Designing an antibody against a RelE family toxin

How can a binder grip a surface where greasy side chains lie among charges of both signs? It must cover the nonpolar patches without stranding a charge away from water. That is the problem posed by this target, a RelE family toxin from a type II toxin-antitoxin system of Actinomycetes, possibly one domain of the full protein. All structures and binding outcomes here come from computation, and none from experiment.

Target sequence: MSRFELVRSTTFDKRIRQLDRQVQRRVLVALYELVQLPDPTARLKPLRHSKAGLWRLRVGDYRVIVSVQNSELTVIAIDVGHRSNIYD

Starting antibody Fv: VH: QVHLVQSGAEVKKPGASVKVSCKASGYDFTDYVMHWVRQAPGQRLEWMGWILPDVGIKRYSQKFQDRVTITRDTSASTAYMELSSLRSEDTAVYYCALEDLFLPFGIIDIWGQGTMVTVSS VL: DIVMTQSPDSLAVSLGERATINCKSSQNLSLNGYDDNPLAWYQQKPGQPPKLLFYWASTRYSGVPDRFSGSGSGTDFTLTISSLQAEDVAVYYCHQYLRSLRTFGGGTKVEIK

Modelled complex:
Amino acid sequence: MSRFELVRSTTFDKRIRQLDRQVQRRVLVALYELVQLPDPTARLKPLRHSKAGLWRLRVGDYRVIVSVQNSELTVIAIDVGHRSNIYD
Amino acid sequence: QVHLVQSGAEVKKPGASVKVSCKASGYDFTDYVMHWVRQAPGQRLEWMGWILPDVGIKRYSQKFQDRVTITRDTSASTAYMELSSLRSEDTAVYYCALEDLFLPFGIIDIWGQGTMVTVSS
Amino acid sequence: DIVMTQSPDSLAVSLGERATINCKSSQNLSLNGYDDNPLAWYQQKPGQPPKLLFYWASTRYSGVPDRFSGSGSGTDFTLTISSLQAEDVAVYYCHQYLRSLRTFGGGTKVEIK
């Protein structure tokens, strides 16, 4: 059974630390749940324009930008922020 | 102050199972990923699997996936590792260890004292 | 699986002298600009669990003496003890955490000459 792995970029690590601890935990748990899915894109919305090729995960009022590397079975968490400040 | 206390040493016969417990204190059990790592005498450390205790998500090393079961009891702040169909090469010290969810991904910084499991006929 | 290879297997160094431990990964641990090198170093003394020294190849864990340094990137990594002290006698392991299948090096035993 193929399973995706989670990798966190340095940008993501910097941004998530700016959030309060409860939000950090919710975001991290959501990412772990995401990679348990056979197809993580089932819970993701594709981004457009300058961000084409990337995906968005909704976590309450927050959005996580991810790259899905199908050949490596890897989800890379790239960025995170409040929905008002980050990618529609 | 985070502290991990593992169950005592065990002697088992080949074909039996062993279940090692790891009780955590001094922290929120749900703030960590719990790892299990073993070390045979004179050998390298060998990763067996992890569990995220809050939601019960787990991953196993391919080598052990058919024989290992990692579980937890969040009300007791305790994780468990059960290894079945024991062989003499399973003789090792078994460690539980914590990865802090809020530190950079993958860092394991707190270890239990280890549990010696001896498999002999 | 990412294979971690350490050299040498053992090292005898006089007190106050430099000890150098090498670790090589079978795969590049950097992910095309998205990640630091997810490599850690552990020190283990007999009868004790491992103790974390470095993560992200070169980031010092709290309480680790200045004489220790970590360096390297990609596939080649080094742990250096600039001036060996008696309490540094131990086995040292590198550890990759790029993939969920975590793997450790074979260890390098450091002894006083």

Binder residues are marked HC (heavy chain) or LC (light chain), and unmarked residues are the target's. Numbering runs sequentially along each chain.

At the start, the HC loops cover a helical face bearing Arg21, Arg25, Leu28, Val29 and Tyr32, while the LC loops meet strands bearing Glu5, Val7, Thr74 and Ile76. Each design is built on and compared with the current lead, initially this antibody.

What happens with HC W50F + HC L101D + LC Y34G + LC S100Y?

Result: computed binding goes down sharply, and the binder shifts position. HC Phe50 still meets Tyr32, but HC Asp101 trades nonpolar contact with Leu28 for a salt bridge to Arg17. LC Gly34 gives up Ser9, Ile76 and Ile78, and LC Tyr100 exchanges hydrogen bonding with Glu5 for contact with Tyr32. No single replacement can be blamed.

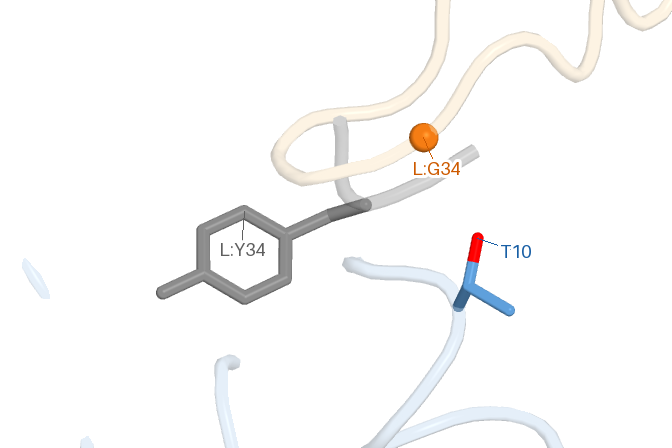
LC Y34G near target Thr10, with the old binder laid onto the new pose; close-ups show old side chains in gray, new ones in orange and target residues in blue. Each close-up shows one of several predicted models, with close polar atoms joined by dashes; the text goes by what most predictions agree on, which may be fewer bonds.

What does HC E99Q, an acid-to-amide replacement in CDR-H3, do?

Result: the modelled interaction is about as strong as before, and the current lead stays. Either side chain only grazes Tyr32, so the charge seems to matter little in this arrangement.

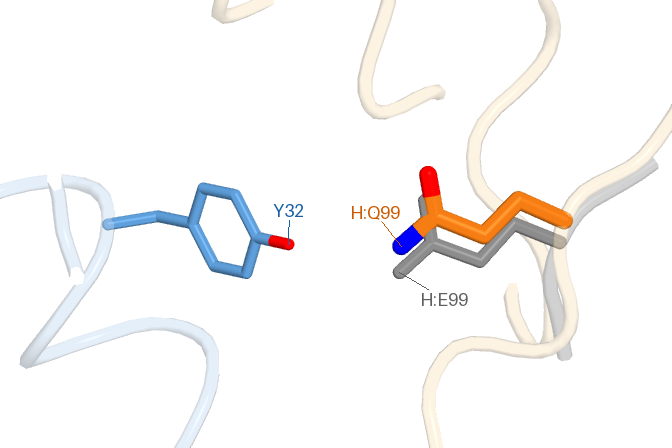
HC E99Q beside target Tyr32.

How does LC S100T fare in CDR-L3?

Result: computed binding holds roughly level, so the replacement is not kept. Threonine retains the hydroxyl and hydrogen-bonds to Glu5 through backbone and side chain, as serine does. Its extra methyl group brings no evident benefit.

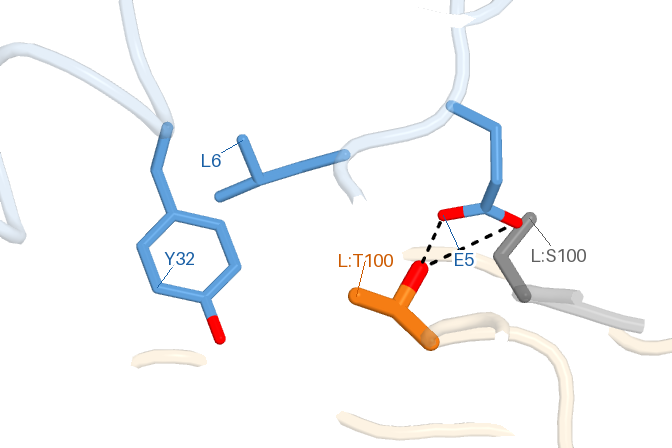
LC S100T with target Glu5, Leu6 and Tyr32.

What follows from HC F105V + LC Y34N + LC D35E + LC R99G?

Result: the modelled interaction gets much weaker, and the binder cannot be placed reliably. In the current lead, HC Phe105 rests against Arg8, LC Tyr34 covers Ile76 and Ile78, and LC Arg99 touches Glu5 and hydrogen-bonds to Thr74. Shrinking all three plausibly removes too much support. LC Asp35 has only marginal contact to lose.

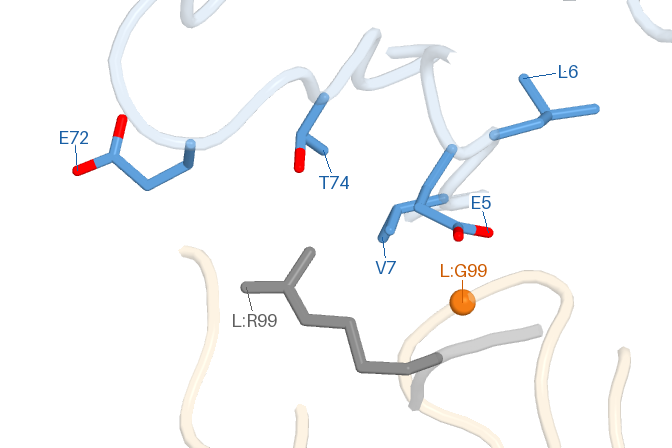
LC R99G with target Glu5, Leu6, Val7, Glu72 and Thr74.

What about HC V55L + HC L101Y + HC P104G + LC Y97N?

Result: computed binding drops steeply, leaving no trustworthy pose. HC Val55 and HC Leu101, which lie against Val29 and Leu28 in the current lead, both grow, while glycine in place of proline may loosen CDR-H3. LC Tyr97 has no steady hold on the target. Crowding and flexibility are both possible causes.

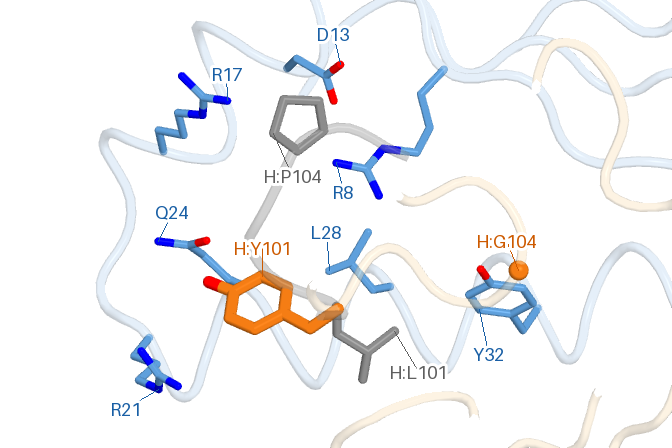
HC L101Y + HC P104G laid onto the earlier pose, near target Arg8, Asp13, Arg17, Arg21, Gln24, Leu28 and Tyr32.

Where does HC F102W + HC F105D + LC Y34H + LC D36N take the design?

Result: to a far weaker modelled interaction, with an uncertain placement. HC Phe102 normally lies along Arg21, Gln24 and Arg25, where tryptophan might not fit. The other replacements alter the residues meeting Arg8, Thr10 and the Ile76 patch, so the cause remains open.

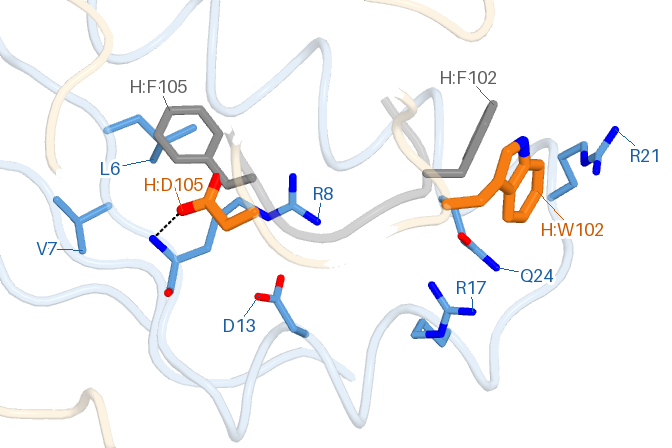
HC F102W + HC F105D near target Leu6, Val7, Arg8, Asp13, Arg17, Arg21 and Gln24.

What happens with HC T30I + HC I57S + HC F105H + LC L98Y?

Result: computed binding goes up, and this design becomes the current lead. HC Ile30 lies against Arg25 where threonine made a hydrogen bond. HC Ser57 makes the opposite trade, giving up packing around Tyr32 to hydrogen-bond with Glu33. HC His105 lets go of Arg8, and LC Tyr98 leaves Val7.

Meanwhile, HC Trp50 reaches Gln36, HC Leu101 reaches Tyr32, and HC Glu99 hydrogen-bonds to Tyr32. A better seating on the helix may explain the gain, but the credit belongs to the set.

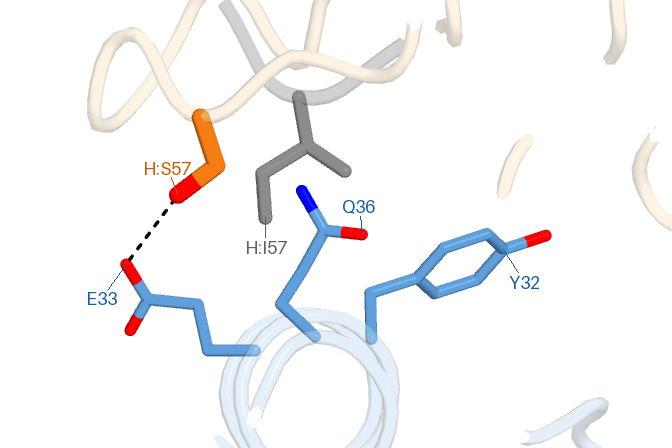
HC I57S with target Tyr32, Glu33 and Gln36.

What is the effect of HC D31S in CDR-H1?

Result: the modelled interaction gets weaker. Aspartate forms salt bridges with Arg21 and Arg25, whereas serine merely brushes Arg25. Arginines one helical turn apart concentrate positive charge, which a neutral hydroxyl probably cannot satisfy as well as a carboxylate.

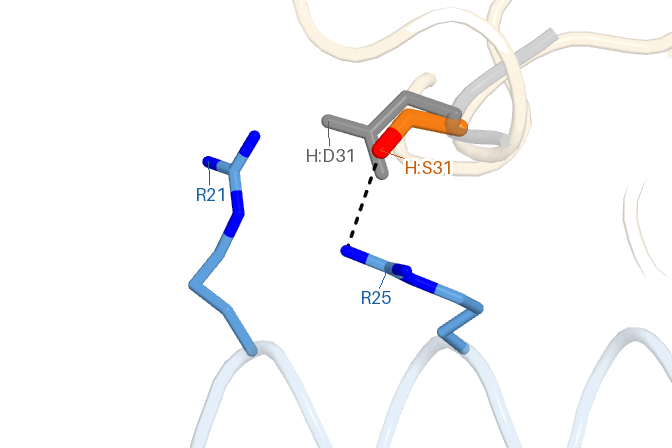
HC D31S with target Arg21 and Arg25.

And HC L52W in CDR-H2?

Result: computed binding goes down a long way, and no dependable pose emerges. Leucine sits against Tyr32. Tryptophan is also hydrophobic, but its broad, rigid rings probably need more room than this spot offers.

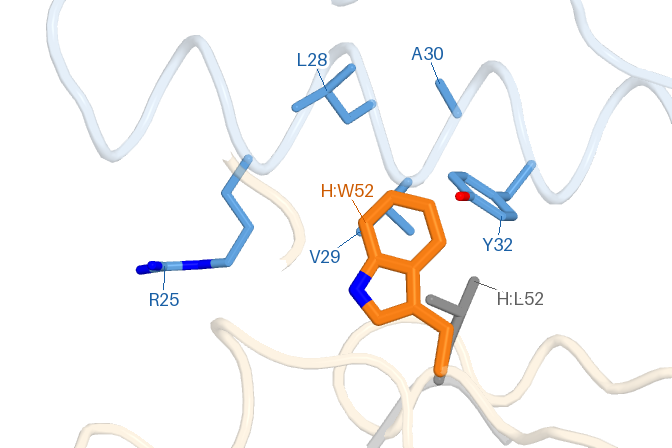
HC L52W laid onto the earlier pose, with target Arg25, Leu28, Val29, Ala30 and Tyr32.

How does HC D31N + HC L52V + LC Y34W + LC R99S fare?

Result: the modelled interaction weakens greatly, and the binder's position is unresolved. The set removes the charge facing Arg21 and Arg25, shortens the leucine against Tyr32, and deletes the arginine reaching Glu5 and the Glu72 backbone. It also enlarges LC Tyr34, which currently lacks steady contact. The lost charge echoes HC D31S, though any replacement could contribute.

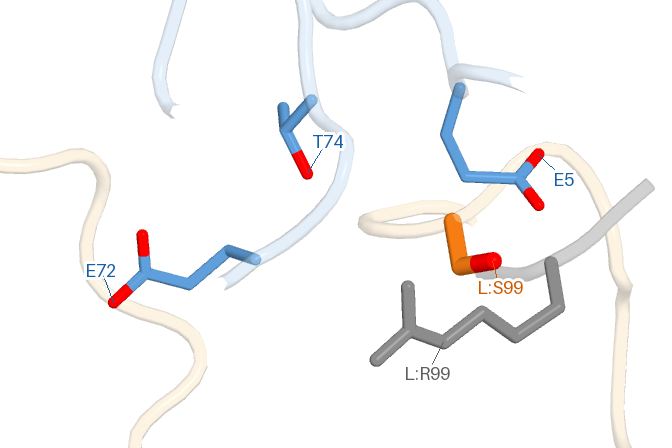
LC R99S with target Glu5, Glu72 and Thr74.

What does LC D35L do in CDR-L1?

Result: the modelled interaction gets stronger, and the replacement joins the current lead. Aspartate has no lasting contact, while leucine settles against Val7, and neighbouring LC Tyr34 regains Ile76. A nonpolar side chain seems the better match for this greasy part of the strands.

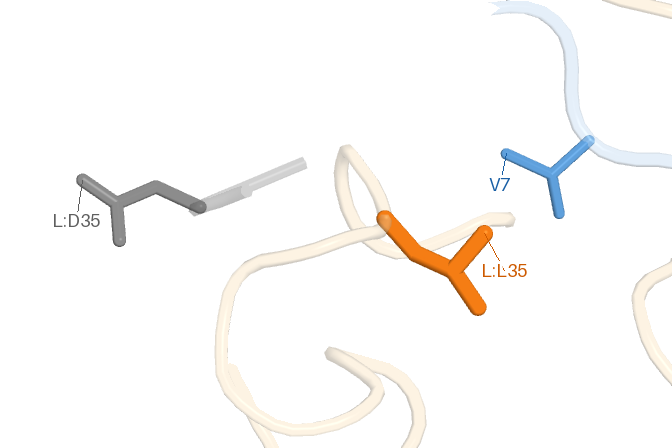
LC D35L beside target Val7, with the old binder laid onto the new pose.

What comes of HC L101A in CDR-H3?

Result: computed binding falls heavily. Leucine fits against Leu28 and Tyr32 while its backbone hydrogen-bonds to Arg8. Alanine hardly reaches the target, and the backbone bonds to Arg8 from this position and HC Phe102 disappear. New polar contacts with Arg8 and Asp13 do not compensate, suggesting that the leucine both fills space and positions the loop.

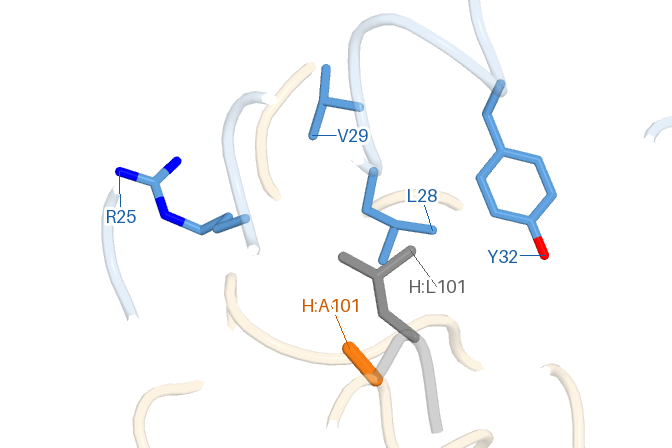
HC L101A with target Arg25, Leu28, Val29 and Tyr32.

Next door, what does HC F102E do?

Result: the modelled interaction gets far weaker, and the pose moves. Glutamate forms a salt bridge with Arg21 but loses phenylalanine's contact with Gln24 and Arg25 and its backbone bond to Arg8. Arginine has a hydrocarbon stem as well as a charged tip, and covering these stems appears to be worth more here than pairing with a charge.

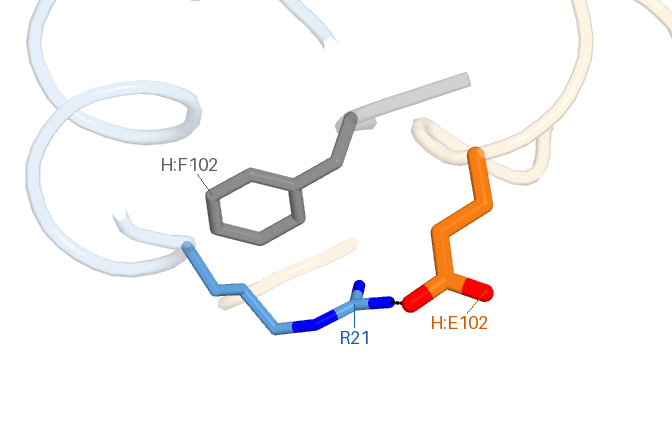
HC F102E beside target Arg21, with the old binder laid onto the new pose.

What does HC E99Q do on the present background?

Result: computed binding goes up, and the current lead takes on glutamine. Both residues hydrogen-bond to Tyr32, so the contacts do not explain the gain. When this replacement made no difference, the position scarcely reached Tyr32. Now that it is engaged, a neutral amide may cost less than a carboxylate to withdraw from water.

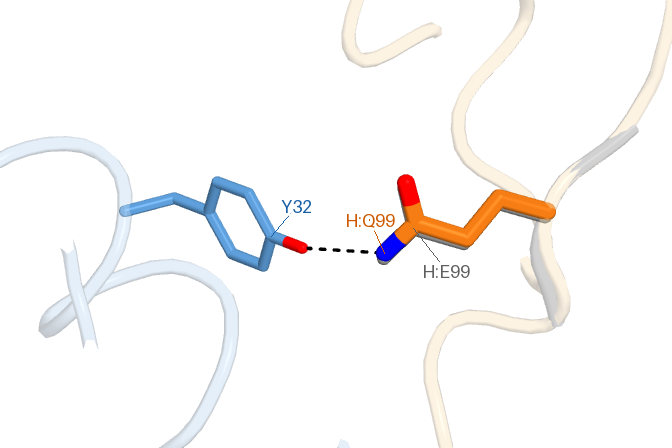
HC E99Q beside target Tyr32.

What happens with HC L103K + LC L31P + LC L35I + LC R99H?

Result: computed binding goes down. HC Lys103 keeps the backbone bond to Arg8, and LC Ile35 still meets Val7. However, LC Pro31 loses Thr74 and Ile76, LC His99 drops the bond to the Glu72 backbone, and LC Tyr98 no longer bonds to Thr74. These losses cluster along one stretch of the target, the likeliest source of the decline.

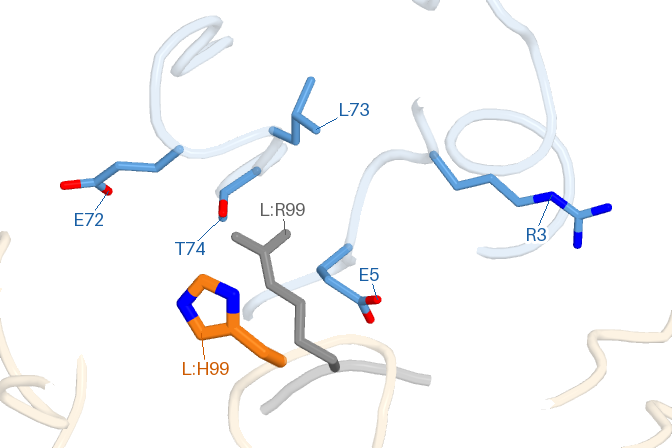
LC R99H with target Arg3, Glu5, Glu72, Leu73 and Thr74.

How does LC L101P fare in CDR-L3?

Result: the modelled interaction strengthens, making this the current lead. Neither leucine nor proline touches the target consistently. Nearby LC Arg99 gains hydrogen bonds to Thr74 and the Arg3 backbone, although HC Ser57 loses its bond to Glu33. Proline restricts the backbone and may help hold the loop in a useful shape.

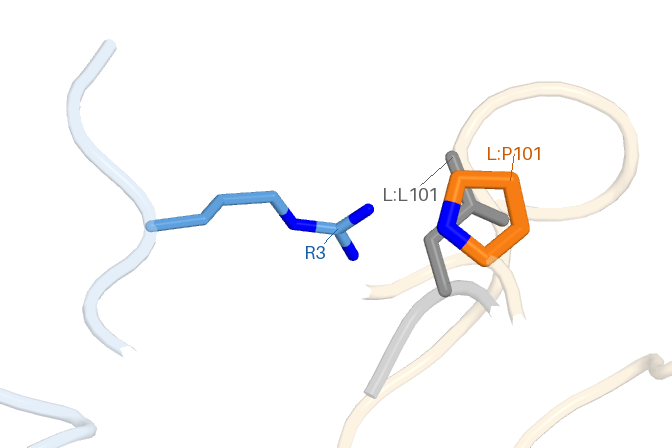
LC L101P with target Arg3.

That design is the best overall, with computed binding far above the start and a confidently modelled interface. It carries HC T30I + HC I57S + HC E99Q + HC F105H + LC D35L + LC L98Y + LC L101P.

Final antibody Fv: VH: QVHLVQSGAEVKKPGASVKVSCKASGYDFIDYVMHWVRQAPGQRLEWMGWILPDVGSKRYSQKFQDRVTITRDTSASTAYMELSSLRSEDTAVYYCALQDLFLPHGIIDIWGQGTMVTVSS VL: DIVMTQSPDSLAVSLGERATINCKSSQNLSLNGYLDNPLAWYQQKPGQPPKLLFYWASTRYSGVPDRFSGSGSGTDFTLTISSLQAEDVAVYYCHQYYRSPRTFGGGTKVEIK

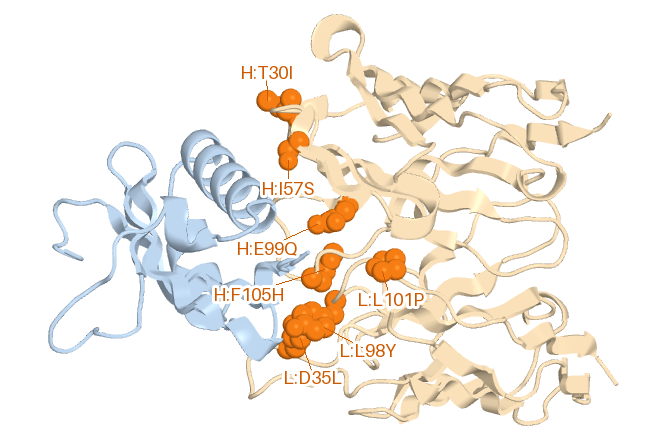
The final complex, with the target pale blue, the binder pale orange and side chains that differ from the start as orange spheres.

So what does this target want? On the helical face, the predictions favor an acid at HC 31 for Arg21 and Arg25, phenylalanine at HC 102 along their stems, and leucines at HC 101 and HC 52 around Leu28, Val29 and Tyr32. The backbone of HC 101 to 103 holds Arg8, and a neutral amide suits HC 99 once it bonds to Tyr32.

On the strands, they favor a nonpolar side chain at LC 35 for Val7, a small hydroxyl residue at LC 100 for Glu5, and proline at LC 101. Keeping LC Leu31, LC Tyr34 and LC Arg99 also looks prudent, although these were only replaced in groups.

The predictions argue against removing the HC 31 charge, putting tryptophan at HC 52, trimming HC 101 to alanine, or trading the HC 102 ring for an acid. At this site, a new salt bridge is not expected to repay the loss of a well-fitted nonpolar side chain.